The target is a bacterial signal transduction histidine kinase dimerisation/phosphoacceptor domain-containing protein.

Target sequence: MSVELRSPLTAIKGSAKILLDGDGITEDIHKEFLEIINSESDRLTRLIIDAQSLTDILETAVAGAHDPEANRP

Starting antibody Fv, numbered sequentially along each chain: VH: QVQLQQPGTELVNPGASLKMSCKTSGYHFALREMHWVKQTPGQGLEWIGAIMAFIGSISYSQKFKGKATLTTDTSSSTAYMQLSSLTSEDSAVYYCARYKNHSLDYWGQGTSVTVSS VL: QIVLTQSPSSLAVSVGEKVTLSCKSSQSLLDMDKTNNYLAWYQQKSGRSPKLLLHWASTRASGVPDRFTGSGSGTDFTLTISSVKAEDLAVYYCQQDYTLPLTFGGGTKLEIK

Every structure and binding outcome below comes from a prediction model, not from a measurement.

## Variant 1: heavy-chain Arg32Asp

In the starting design, our first template, heavy-chain Arg32 forms salt bridges with target Glu32 and Glu35. Does Arg32Asp make the modelled binder stick better?

Result: No, predicted binding gets worse. The model cannot place this variant reliably, plausibly because the edit swaps attraction to two glutamates for repulsion. The template stays.

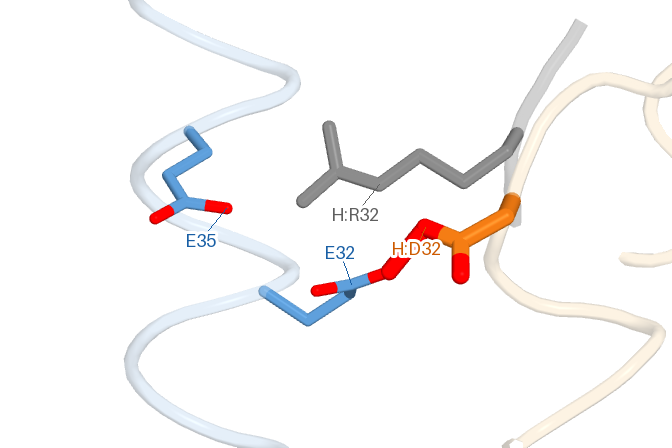
Heavy-chain Arg32Asp beside target Glu32 and Glu35, with the old side chain gray, the new one orange and target residues blue. These views use one predicted model apiece and draw its polar contacts as dashes; a bond that most other predictions lack is treated as absent in the text.

## Variant 2: heavy-chain Phe54Trp

Heavy-chain Phe54 rests against target Gly14, Ser15, Ile18 and Phe33. Does Phe54Trp push predicted affinity up or down?

Result: Neither, it seems. Tryptophan keeps those contacts and reaches target Ala11, while heavy-chain Lys100 pairs with target Glu35 and heavy-chain His102 meets target Asp42. This largely nonpolar patch apparently accepts either ring, and the template keeps phenylalanine.

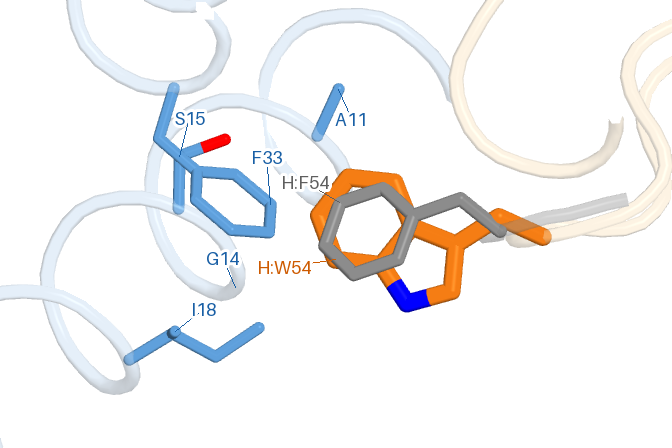
Heavy-chain Phe54Trp with target Ala11, Gly14, Ser15, Ile18 and Phe33.

## Variant 3: heavy-chain His102Asp

Heavy-chain His102, in CDR-H3, only grazes target Ser39, Asp42 and Arg46. Would you keep or drop His102Asp?

Result: Keep it; predicted binding improves, and this becomes the template. The binder shifts its pose, and light-chain Met32 loses touch with target Thr45. The new aspartate has no stable partner, so the contacts leave the gain unexplained.

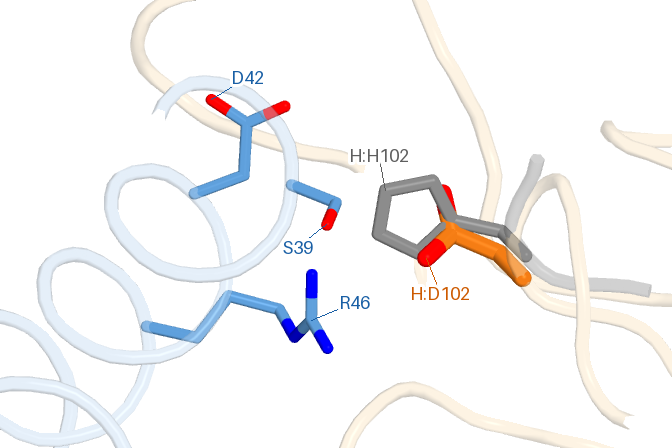
Heavy-chain His102Asp with target Ser39, Asp42 and Arg46.

## Variant 4: heavy-chain Leu31Phe and Arg32Thr

Heavy-chain Leu31 nestles against target Glu32, Phe33 and Ile36, while heavy-chain Arg32 holds its two salt bridges. Do Leu31Phe and Arg32Thr together gain or lose affinity?

Result: They lose a great deal of predicted affinity and are dropped. No dependable pose emerges. Added bulk and lost charge could both matter, but this variant cannot separate them.

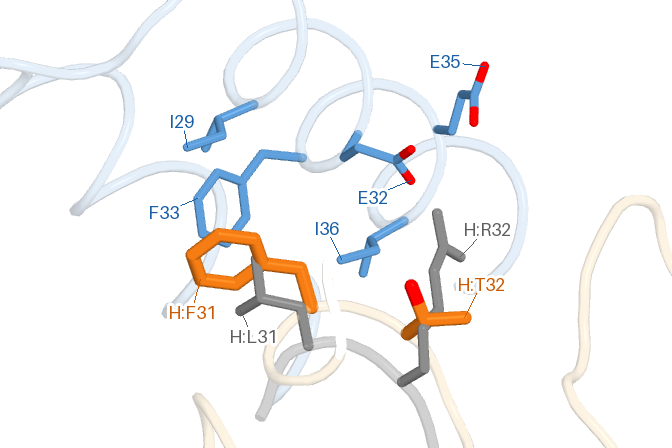
Heavy-chain Leu31Phe and Arg32Thr with target Ile29, Glu32, Phe33, Glu35 and Ile36.

## Variant 5: light-chain Tyr38Met

Light-chain Tyr38 lies against target Arg46 and hydrogen-bonds to it. Suppose Tyr38Met is introduced: what happens to binding?

Result: It is predicted to weaken, so tyrosine stays. Methionine still touches the arginine but loses the hydrogen bond, a likely cost. Light-chain Met32 regains target Thr45, though light-chain Asp33 now sits near the like-charged target Asp42.

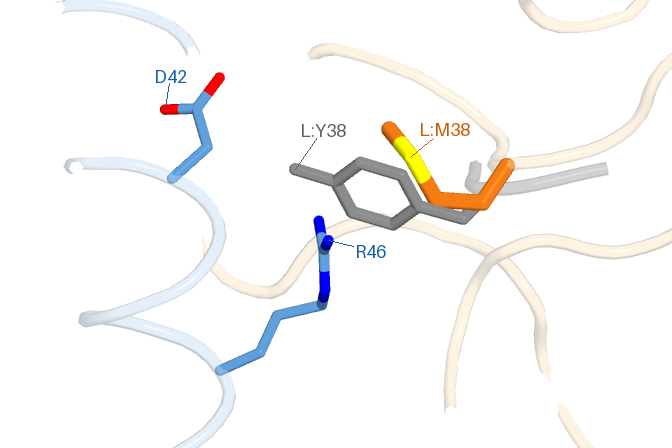
Light-chain Tyr38Met with target Asp42 and Arg46.

## Variant 6: heavy-chain Arg32Thr and Phe54Lys

Heavy-chain Arg32 pairs with target Glu32 and Glu35, and heavy-chain Phe54 now covers target Gly14, Ile18 and Phe33. Do Arg32Thr and Phe54Lys improve the modelled grip?

Result: No, predicted binding is far worse, and both are discarded. The pose is uncertain. Removing the salt bridges while putting a charge on a greasy patch probably hurts, though each edit's share is unknown.

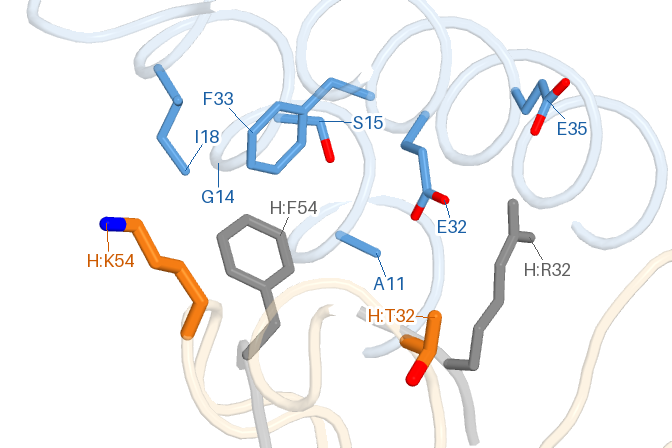
Heavy-chain Arg32Thr and Phe54Lys with target residues including Gly14, Ile18, Glu32, Phe33 and Glu35.

## Variant 7: heavy-chain Leu31Phe

Heavy-chain Leu31 contacts target Glu32, Phe33 and Ile36. Does Leu31Phe alone move predicted affinity up or down?

Result: Down, so leucine stays. The model finds no convincing placement, perhaps because a rigid ring fits poorly here. Variant 4 falls further, suggesting that Arg32Thr adds damage of its own.

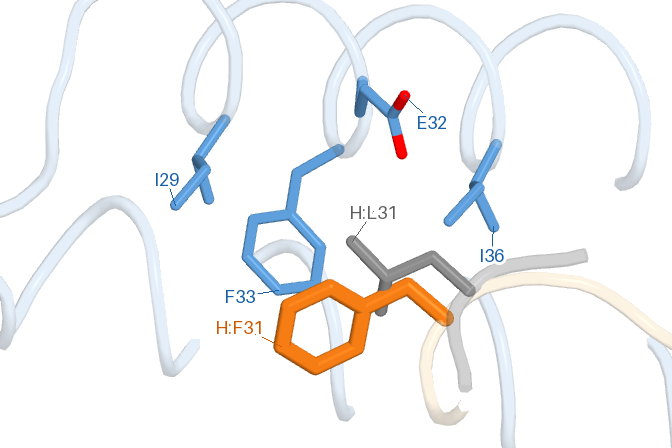
Heavy-chain Leu31Phe with target Ile29, Glu32, Phe33 and Ile36.

## Variant 8: heavy-chain Leu31Thr and light-chain Tyr38Val

Heavy-chain Leu31 sits on target Glu32, Phe33 and Ile36, and light-chain Tyr38 holds target Arg46. Would you keep or drop Leu31Thr with Tyr38Val?

Result: Drop the pair; predicted binding suffers. There is no trustworthy pose to inspect. Both side chains get shorter and valine offers no hydrogen bond, so either site could be responsible.

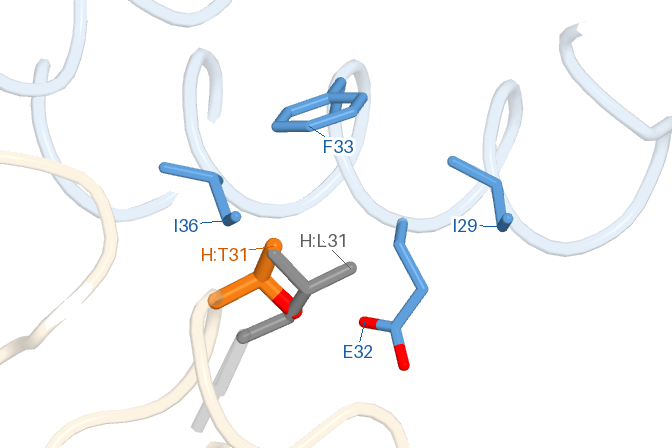
Heavy-chain Leu31Thr with target Ile29, Glu32, Phe33 and Ile36.

## Variant 9: light-chain Lys34Ser

Light-chain Lys34 leans on target Asp42 and forms a salt bridge with it. Does Lys34Ser gain or lose affinity?

Result: Neither; predicted affinity is about the same, and the template keeps lysine. Serine makes no lasting contact, so this salt bridge seems to contribute little.

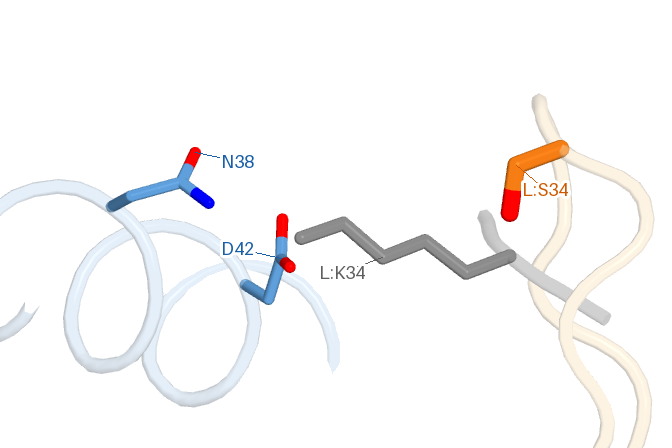
Light-chain Lys34Ser with target Asn38 and Asp42.

## Variant 10: light-chain Asp97Gly

Light-chain Asp97, in CDR-L3, makes a backbone hydrogen bond with target Arg46. What would Asp97Gly do to binding?

Result: It is predicted to improve, giving a new template. Glycine only brushes the arginine, but heavy-chain Asp102 now forms a salt bridge with it. Removing one acidic side chain may let the surrounding loops settle more comfortably.

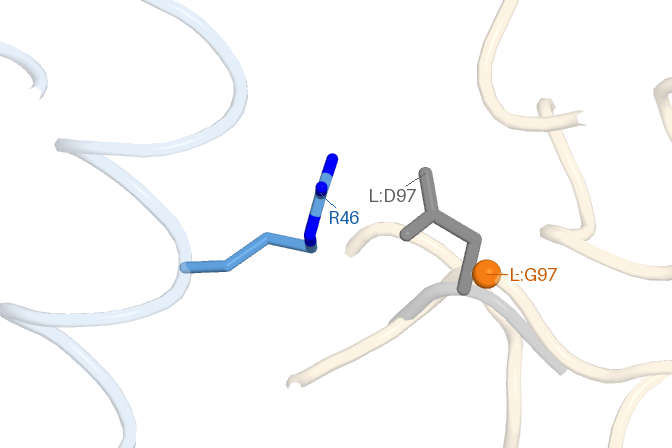
Light-chain Asp97Gly with target Arg46.

## Variant 11: heavy-chain Leu31Lys and Arg32Leu

Heavy-chain Leu31 touches target Glu32, Phe33 and Ile36, and heavy-chain Arg32 bridges target Glu32 and Glu35. Do Leu31Lys and Arg32Leu make the modelled binder stick better?

Result: No, predicted binding is much worse, and the template stands. The model settles on no clear pose. The loop keeps one positive and one nonpolar residue here but reverses their order, so their exact placement probably matters.

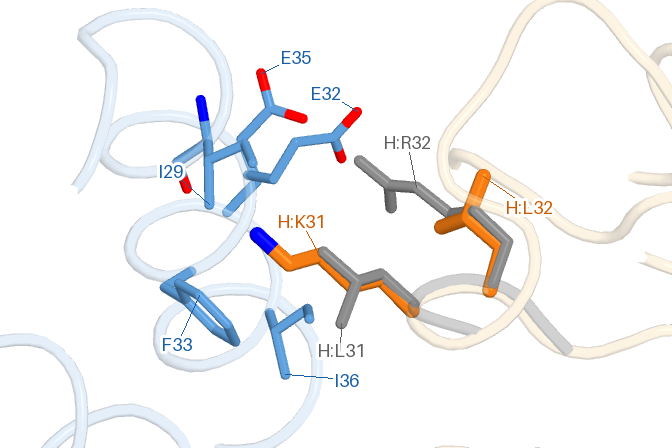
Heavy-chain Leu31Lys and Arg32Leu, laid onto the earlier design's pose, with target Ile29, Glu32, Phe33, Glu35 and Ile36.

## Variant 12: light-chain Tyr98Trp and Thr99Leu

Light-chain Tyr98 lies against target Arg46, makes a backbone hydrogen bond with it, and hydrogen-bonds to target Asp50. Light-chain Thr99 has no regular partner. Do Tyr98Trp and Thr99Leu send predicted affinity up or down?

Result: Up, and both join the template. Tryptophan preserves the tyrosine's interactions and spreads onto target Ile49 and Asp50, while leucine also meets Asp50. Light-chain Gly97 gains a backbone hydrogen bond with target Arg46. Broader coverage of this helix is a likely reason, though neither edit is tested alone.

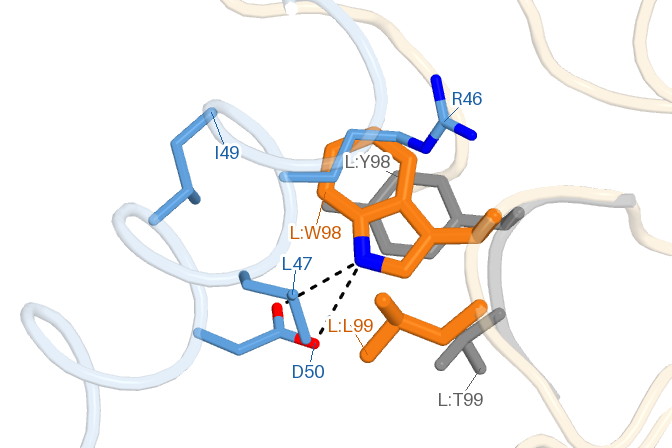
Light-chain Tyr98Trp and Thr99Leu with target Arg46, Leu47, Ile49 and Asp50.

## Variant 13: light-chain Asp31Leu and Asp33Glu

Light-chain Asp31 and Asp33, in CDR-L1, make no consistent target contact. Would you keep or drop Asp31Leu with Asp33Glu?

Result: Keep them; predicted binding improves, and the template is updated. Leucine rests on target Asp42, while glutamate finds no steady partner. Light-chain Lys34 regains its packing and salt bridge with target Asp42, and light-chain Met32 leaves target Ile49. Less negative charge near that target aspartate may help, but the credit belongs to the pair.

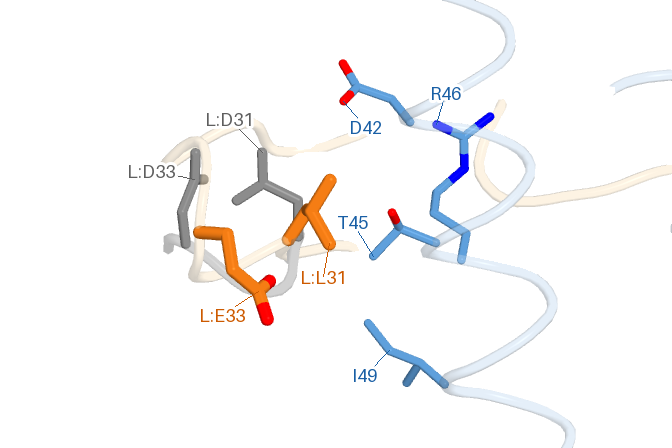
Light-chain Asp31Leu and Asp33Glu with target Asp42, Thr45, Arg46 and Ile49.

## Variant 14: heavy-chain Ser57Thr and light-chain Lys34Asn

Heavy-chain Ser57 skims target Ser7, and light-chain Lys34 pairs with target Asp42. Do Ser57Thr and Lys34Asn gain or lose affinity?

Result: Neither; predicted affinity holds level, and the template is unchanged. Threonine meets target Ser7 as heavy-chain Ile55 lets go of it, and asparagine hydrogen-bonds to target Asp42. Light-chain Leu31 and Glu33 reach target Arg46 and Thr45, respectively. These look like roughly even trades.

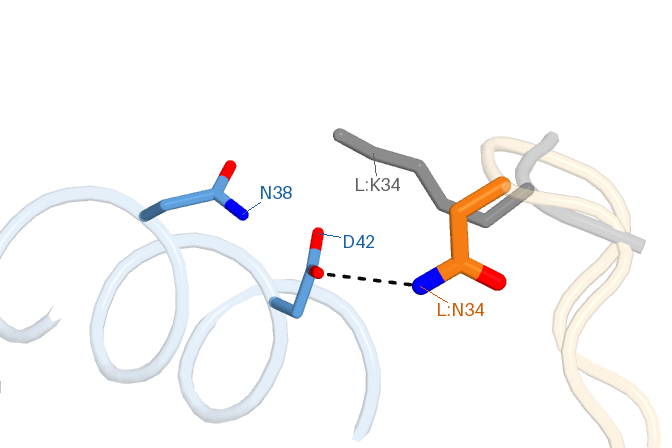
Light-chain Lys34Asn with target Asn38 and Asp42.

## Variant 15: light-chain Gly97Thr

Light-chain Gly97 makes a backbone hydrogen bond with target Arg46. Suppose Gly97Thr is introduced: what happens to binding?

Result: Little change is predicted, so glycine stays. Threonine hardly reaches the arginine, heavy-chain Asp102 loses its salt bridge there, and heavy-chain Tyr99 loses a hydrogen bond to target Arg43. The contacts do not explain the level outcome, but it suggests that variant 10 owes more to removing aspartate than to glycine or that bridge.

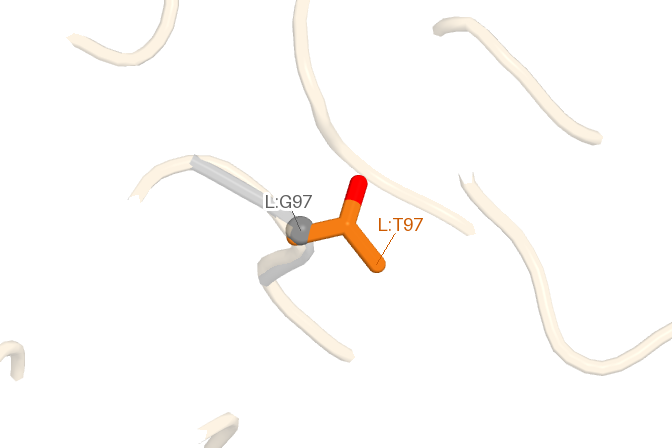
Light-chain Gly97Thr, with no target residue close enough to draw.

## What this target wants

The best design is variant 13, carrying heavy-chain His102Asp and light-chain Asp31Leu, Asp33Glu, Asp97Gly, Tyr98Trp and Thr99Leu. It is predicted to bind far better than the start, with a moderately confident interface.

Final sequence: VH: QVQLQQPGTELVNPGASLKMSCKTSGYHFALREMHWVKQTPGQGLEWIGAIMAFIGSISYSQKFKGKATLTTDTSSSTAYMQLSSLTSEDSAVYYCARYKNDSLDYWGQGTSVTVSS VL: QIVLTQSPSSLAVSVGEKVTLSCKSSQSLLLMEKTNNYLAWYQQKSGRSPKLLLHWASTRASGVPDRFTGSGSGTDFTLTISSVKAEDLAVYYCQQGWLLPLTFGGGTKLEIK

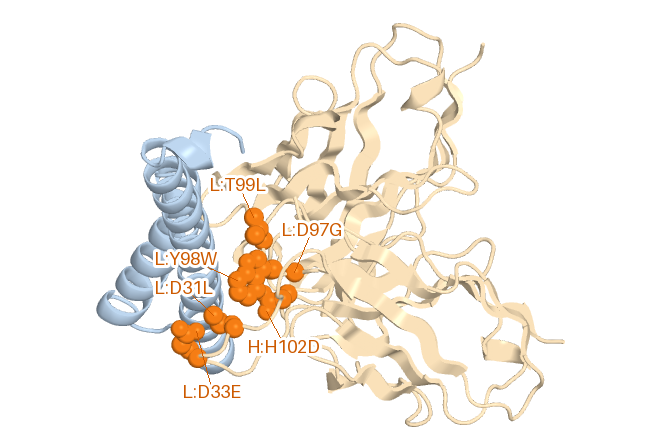
The final complex, with the target pale blue, the binder pale orange and side chains that differ from the start as orange spheres.

On the heavy chain, the predictions favor Leu31 against target Phe33 and Ile36, positive Arg32 facing target Glu32 and Glu35, and an aromatic ring at position 54 over target Gly14, Ile18 and Phe33. They also prefer aspartate to histidine at position 102.

On the light chain, they favor Tyr38 holding target Arg46, an uncharged residue at position 97, and Trp98 with Leu99 covering target Arg46, Ile49 and Asp50. Leu31 beside target Asp42 is favored together with Glu33, while position 34 seems tolerant.

The predictions argue against removing or reversing the charge at heavy-chain position 32, disturbing heavy-chain Leu31, or giving up the hydrogen-bonding ring of light-chain Tyr38.